Reshaping a nanobody against a bacterial KTSC domain

A protein surface that mixes acidic side chains with small nonpolar patches poses an awkward chemical problem. Its carboxylates are comfortable in water, so a binder that covers them has to offer charges or hydrogen bonds in return, while also fitting the greasy groups next door. The target here, a bacterial KTSC domain-containing protein, presented such a surface across its helices and loops. The binding effects described below, like the structures behind them, were computed rather than measured.

The target sequence was: MEMISVNSSHIEAIGYDEDKAVLIIEFLSGAAYEYYDIPSYMFDELMSADSKGTYANENLYKRLGQSRIR

The starting nanobody was: QVQLVESGGGLVQAGGSLRLSCAVSGRDLSRSILGWFRQAPGKEREFVATIIWRDGATLYADSVKGRFTISRDTAKNMVFLQMNSLKIEDTALYYCAVREKPSYRSLVRAGKYDYWGQGTQVTVSS

A model of the two together, with the target as the first chain:
């Protein structure tokens, strides 16, 4: 999975597997999380957001379908 | 019309450095994604690096990560590829490409890029 390095106050990189509908966020802290059942339009919205942290907080961080992977 | 002009290629010894430039004209890049691809003789065009123009987010091929840096100058509509620690395997014709669609998927796929330059040759010798 290709991890795109982004400019954000707490996100280091974002990756998306369209076939599995899995989004990965790597944080500047060193932690990484997988988010399940993410449609491609949400990935595109996240990548185009003015604040990726705000978008993720409103749409991703509170979802039950997630796992910490590092 | 959209024109992409690469420059900065040449002959360099292994371990050396080169900086490639790509001047883009005829297009507002604010919603564009720009990439560098390369092609060695007899091989398919290979992804090297991409940059999202709007915010500077980047992606690199594993083979170049840590050695190559893509950057942009938004005032001059230019994209650069700084290539350090060059290897013989980096020998190729290097192309600059522009993708206009606002999708952030399949950034490594050459077929997703709409406009291409003529290429600049990089030759790494032992």

Residues are numbered sequentially along each chain, not by an antibody scheme. In the starting model, the nanobody's CDR2 loop lay along the target's N-terminal stretch and reached over to Ser48, Asp50 and Lys52. Its CDR3 loop covered the target's helical face from Ser40 to Ser48, along with Tyr16, Glu18, Glu2 and Ile4. Every swap was made in the nanobody, and each variant was compared with the best design up to that point, called the parent sequence.

The first variant changed Leu34 to Ile in CDR1, and predicted binding was essentially unchanged. Neither side chain made a lasting contact with the target, and the two are alike in size and greasiness. The starting design remained the parent sequence.

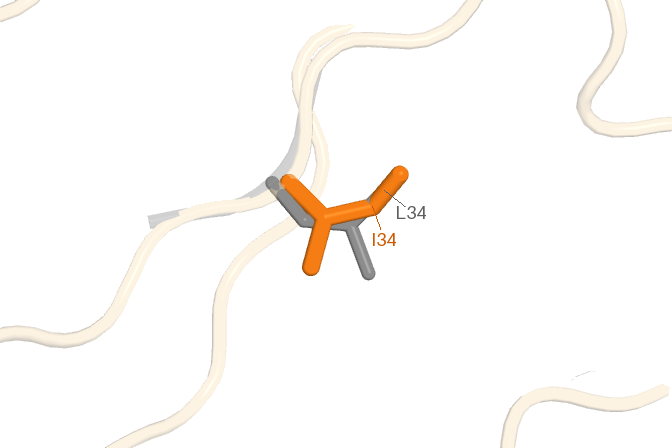
Leu34 to Ile, with no target residue near enough to draw; close-ups show the old side chain in gray, the new one in orange and target residues in blue. The close-ups each come from a single predicted structure, whose polar contacts are dashed; the description keeps to bonds found in a majority of the models.

Swapping Ala57 to Ser in CDR2 left the modelled interaction about as strong as before. Both small residues rested against the target's Val6, so the added hydroxyl seemed to be tolerated without contributing anything. Alanine stayed.

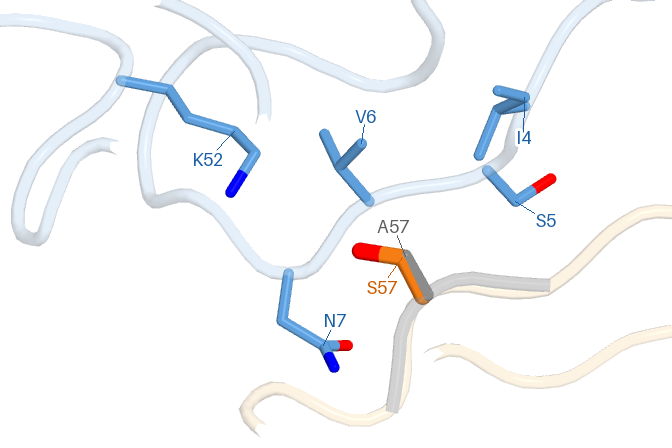
Ala57 to Ser beside the target's Ser5, Val6 and Asn7.

Asp55 to Tyr, together with Thr58 to Ser, greatly reduced predicted binding. Asp55 had formed a salt bridge with the target's Lys52 and a backbone hydrogen bond to Asn7, while Thr58 had paired backbone to backbone with the target's Ser5. The variant could not be placed reliably. Replacing a small anion with a bulky ring was a plausible cause, though the swaps were not tested separately.

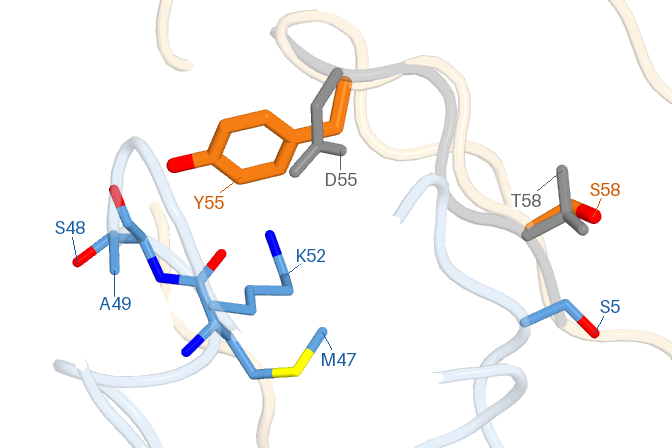
Asp55 to Tyr and Thr58 to Ser, overlaid on the parent's pose near the target's Ser5, Met47 and Lys52.

In CDR3, Ser106 to Arg and Gly111 to Glu were together predicted to boost binding. Neither original residue had engaged the target consistently. Arg106 now formed a salt bridge with the target's Glu18, while Glu111 stayed out of contact. The new charge pair offered a possible explanation, but an indirect effect of Glu111 could not be excluded. Both swaps entered the parent sequence.

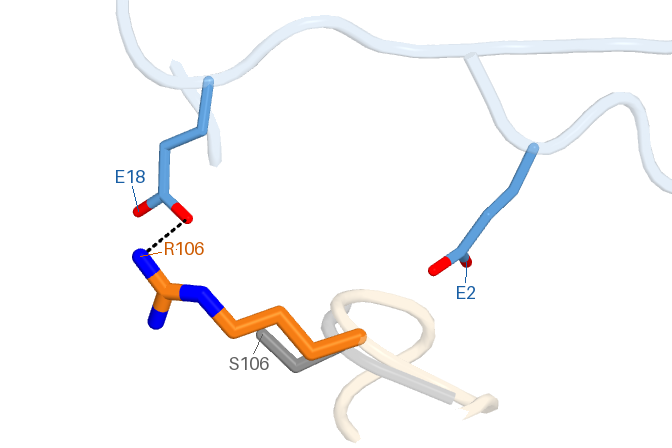
Ser106 to Arg with the target's Glu2 and Glu18.

With Arg54 changed to Ile in CDR2, the modelled interaction got weaker. The arginine had formed a salt bridge with the target's Asp50 and a hydrogen bond to the backbone of Ser48. Isoleucine, short and nonpolar, could supply neither and found no substitute, so arginine was retained.

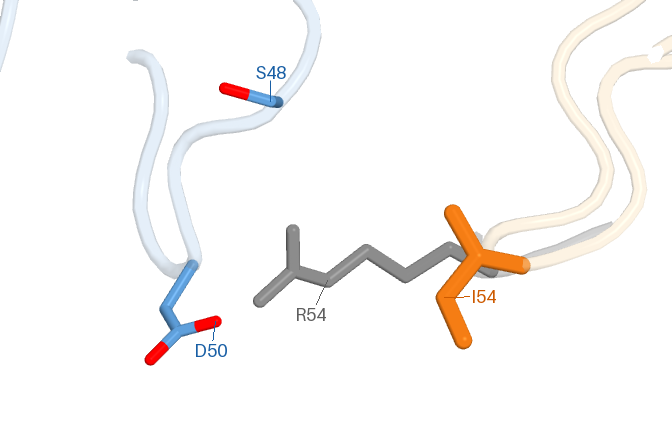
Arg54 to Ile near the target's Ser48 and Asp50.

Arg106 to His made no real difference to predicted binding. A hydrogen bond to the target's Glu18 replaced the salt bridge, which suggested that a full positive charge was not essential here. The parent sequence kept its arginine.

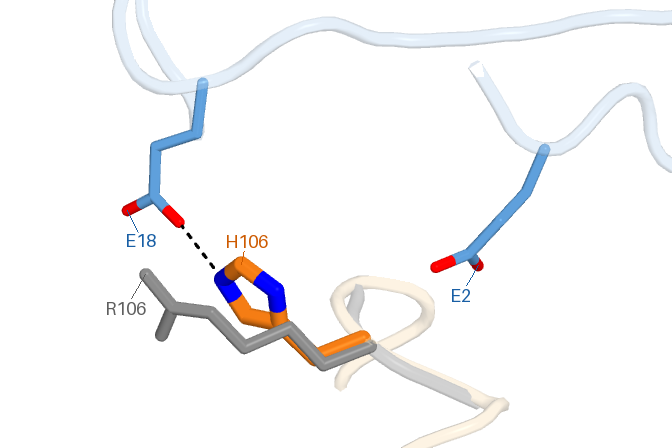
Arg106 to His with the target's Glu2 and Glu18.

The variant combining Arg54 to Asn with Ser103 to Gly was expected to be a much weaker binder. Asparagine can donate hydrogen bonds, but it is short and neutral, and it lost the links to the target's Ser48 and Asp50. Position 103 only grazed the target's Asp44 either way, although glycine may also have loosened CDR3. Neither swap was kept.

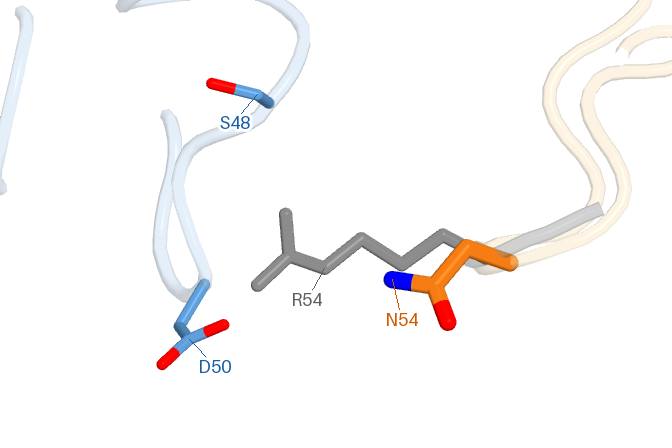
Arg54 to Asn near the target's Ser48 and Asp50.

Val108 to Ser, in CDR3, was predicted to stabilize the complex. Valine had simply leaned against the target's Glu2, whereas serine hydrogen-bonded to it through both side chain and backbone. A hydroxyl probably suited this acidic neighbour better than methyl groups did. Ser108 joined the parent sequence.

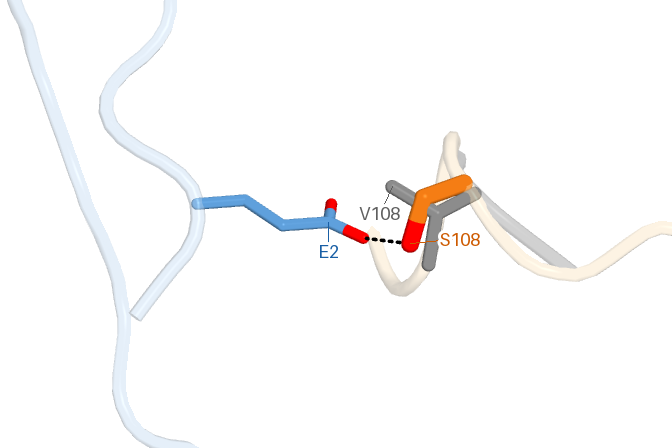
Val108 to Ser beside the target's Glu2.

Changing Tyr104 to Phe and Arg105 to Thr in CDR3 made the modelled interaction far weaker. Tyr104 had lain against the target's Phe43, Asp44, Met47 and Ser48, with a backbone hydrogen bond to Asp44. Arg105 had stretched across the target's Tyr16, Ser40 and Phe43 and formed salt bridges with Glu18 and Asp44. Neither replacement held a stable contact, and the nanobody was modelled in a different pose. The loss could not be divided between the missing hydroxyl and the missing arginine.

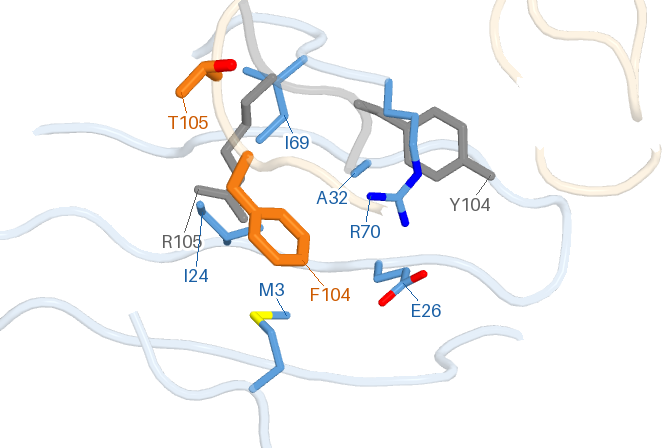
Tyr104 to Phe and Arg105 to Thr, with the parent overlaid on the variant's pose near the target's Ile24, Glu26 and Arg70.

Tyr104 to His, on its own, was predicted to diminish binding sharply. Histidine preserved the backbone hydrogen bond and still touched the target's Phe43 and Met47, but no longer packed against Asp44 or Ser48. The smaller ring apparently covered too little of the helix, and tyrosine stayed.

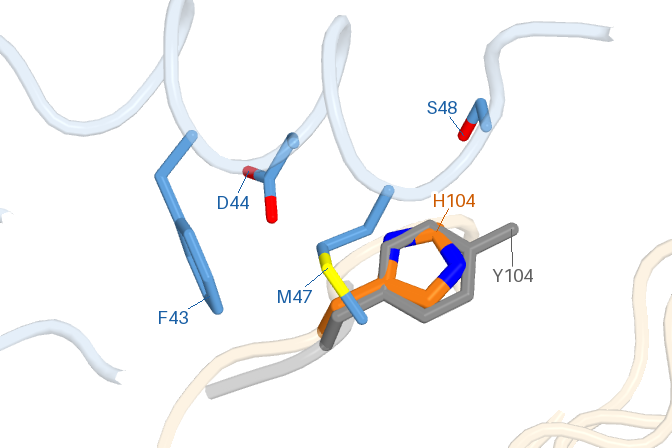
Tyr104 to His against the target's Phe43, Asp44, Met47 and Ser48.

When Leu107 was swapped to Trp in CDR3, predicted binding fell steeply. In the parent sequence, leucine nestled against the target's Ile4 and made a backbone hydrogen bond to Glu2. The variant gave no trustworthy docked structure, so crowding by the much larger indole was only a likely explanation. Leucine was retained.

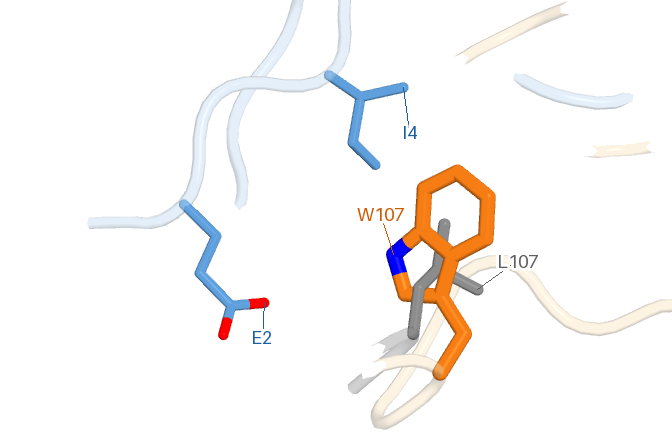
Leu107 to Trp near the target's Glu2 and Ile4.

Ser103 to Arg, paired with Arg105 to His, was predicted to destabilize the complex severely. His105 kept none of the arginine's packing or its salt bridges to the target's Glu18 and Asp44, and Arg103 merely brushed Asp44, as serine had. A positive charge placed earlier in the loop did not appear to stand in for the one removed, and the pair was dropped.

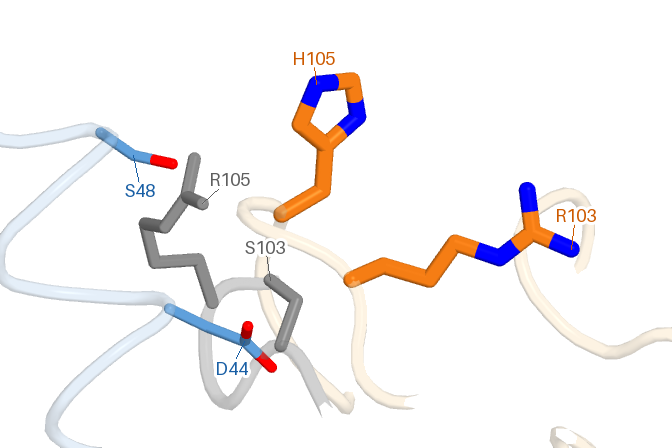
Ser103 to Arg and Arg105 to His, with the parent overlaid on the variant's pose near the target's Asp44 and Ser48.

Tyr104 to Ile gave a variant expected to bind far more weakly. Isoleucine still met the target's Phe43 and Met47 but lost Ser48 and Asp44, including the backbone hydrogen bond. The neighbouring Arg105 also came away from the target's Tyr16 and Ser40. Hydrophobicity alone seemed insufficient, and the retained tyrosine may have helped to seat the loop around it.

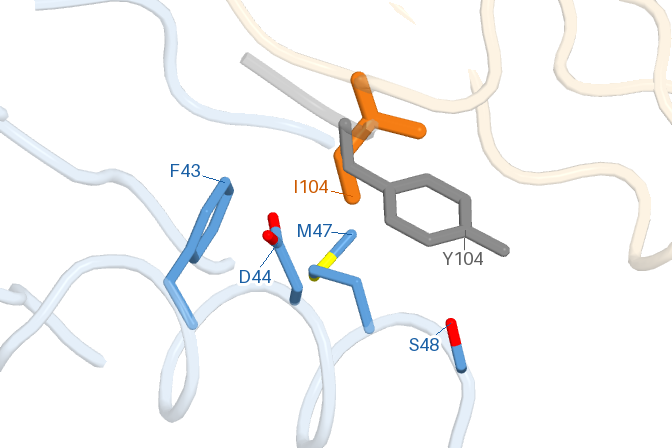
Tyr104 to Ile against the target's Phe43, Asp44, Met47 and Ser48.

The next variant combined Arg54 to Lys, Lys101 to Val and Arg106 to Asn, and predicted binding improved. Lys54, another long cation, preserved the salt bridge to the target's Asp50 and the hydrogen bond to the Ser48 backbone. Position 101 in CDR3 had no persistent contact before or after. Arg106, which in this parent made a backbone hydrogen bond to the target's Glu2, gave way to an asparagine that only skimmed Glu18. These contacts did not explain the gain, and no single swap could be credited. All three were carried forward.

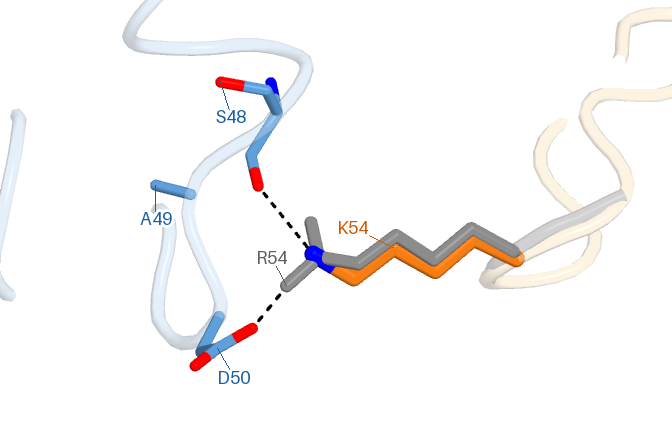
Arg54 to Lys beside the target's Ser48, Ala49 and Asp50.

Pro102 to Thr, Tyr104 to Thr and Arg105 to Lys together reduced predicted binding drastically. No dependable pose emerged. Proline had hardly touched the target's Asp44 but may have stiffened CDR3, and threonine could not match tyrosine's coverage of the helix. With so much altered, the variant left open whether lysine alone could serve at 105. It was set aside.

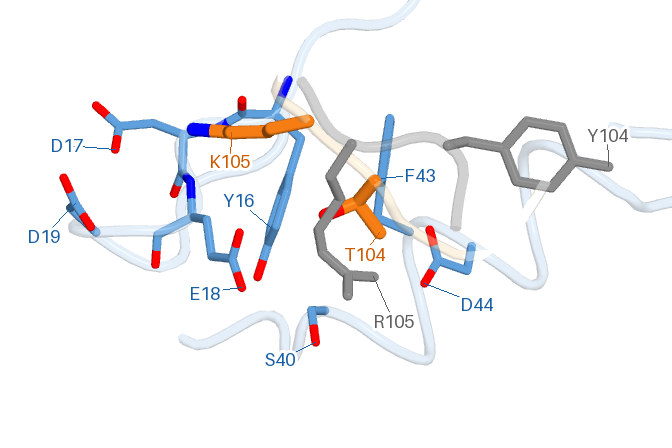
Tyr104 to Thr and Arg105 to Lys, overlaid on the parent's pose near the target's Tyr16, Glu18, Phe43 and Asp44.

With Asp55 to Gln and Ala57 to Ile, the modelled interaction became much weaker. Gln55 hydrogen-bonded to the target's Lys52 and the Met47 backbone, but gave up the salt bridge and the bond to Asn7. Ile57 still touched the target's Val6. Elsewhere, the nanobody's Lys54 lost its bond to Ser48, Thr58 its backbone pairing with Ser5, and Tyr104 its contact with Phe43. The larger side chains may have pushed CDR2 out of position, and neither was adopted.

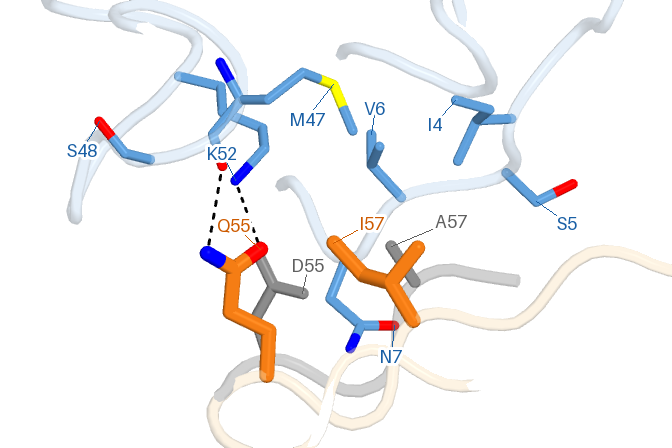
Asp55 to Gln and Ala57 to Ile near the target's Val6, Asn7, Met47 and Lys52.

Leu59 to Arg in CDR2, along with Pro102 to Arg, was predicted to weaken binding greatly. Arg59 kept leucine's packing against the target's Glu2 and added a salt bridge to it, while Arg102 lost proline's faint contact with Asp44. The contacts alone did not account for so large a drop, though removing the proline may have changed the shape of CDR3. The parent sequence stood.

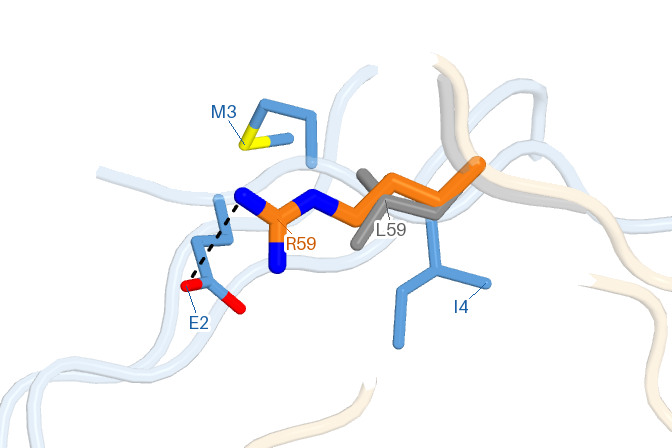
Leu59 to Arg beside the target's Glu2, Met3 and Ile4.

Combining Thr58 to Ala with Tyr104 to Gly produced a far weaker predicted binder. Its placement on the target was too uncertain to interpret. Alanine could in principle have kept the backbone pairing with the target's Ser5, whereas glycine left no side chain to cover Phe43 and Met47, making it the likelier cause. Both swaps were discarded.

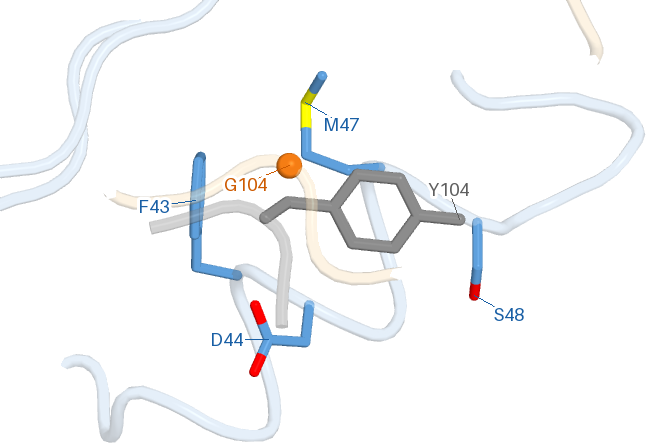
Tyr104 to Gly, overlaid on the parent's pose at the target's Phe43, Asp44, Met47 and Ser48.

Tyr104 to Leu with Ser108 to Tyr was predicted to destabilize the complex badly. Again the model settled on no credible arrangement. The swaps removed the aromatic ring from the target's helix and put a bulky one where serine had bonded to the target's Glu2. Either could have been responsible, and neither was kept.

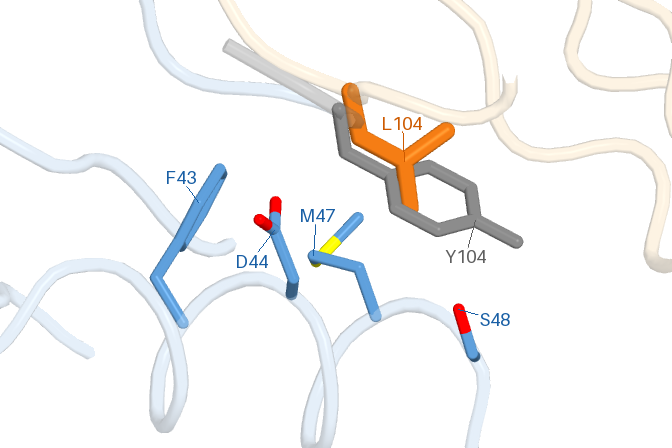
Tyr104 to Leu near the target's Phe43, Asp44, Met47 and Ser48.

The best design overall therefore carried Arg54 to Lys, Lys101 to Val, Ser106 to Asn (by way of Arg), Val108 to Ser and Gly111 to Glu. It was expected to be a much stronger binder than the starting nanobody, and its interface was modelled with confidence.

Its sequence was: QVQLVESGGGLVQAGGSLRLSCAVSGRDLSRSILGWFRQAPGKEREFVATIIWKDGATLYADSVKGRFTISRDTAKNMVFLQMNSLKIEDTALYYCAVREVPSYRNLSRAEKYDYWGQGTQVTVSS

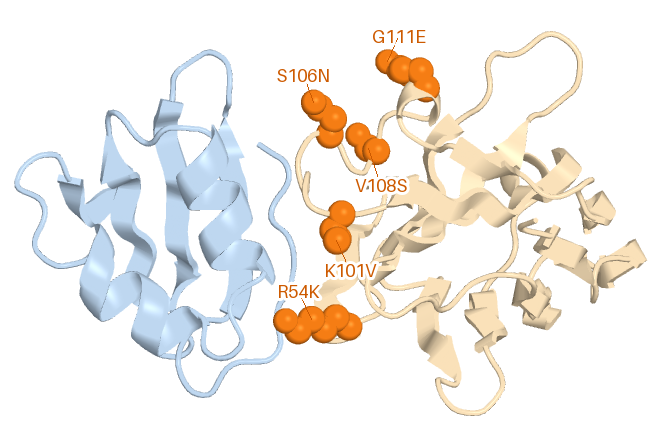
The final complex, with the target in pale blue, the nanobody in pale orange and side chains that differ from the start as orange spheres.

For a binder to this target, the predictions favored a CDR3 anchored by Tyr104 and Arg105. The tyrosine's broad ring covered the target's Phe43, Asp44, Met47 and Ser48, while the arginine combined packing with salt bridges to Glu18 and Asp44. Every variant altering either was predicted to bind far more weakly, although Arg105 was never changed alone. Nearby, the models preferred leucine to tryptophan at 107, against the target's Ile4, and a small hydrogen-bonding serine at 108, facing Glu2. Position 106 accepted varied polar residues.

In CDR2, the predictions favored a long cation at 54 for the target's Asp50 and Ser48 backbone, and aspartate at 55 for Lys52. They were also consistent with keeping a small residue at 57 over the target's Val6, the backbone pairing of Thr58 with Ser5, and Leu59 against Glu2. They argued against shrinking Tyr104, removing the charges at 54, 55 or 105, adding bulk to close-fitting positions, and assuming that an extra salt bridge would be enough to improve a design.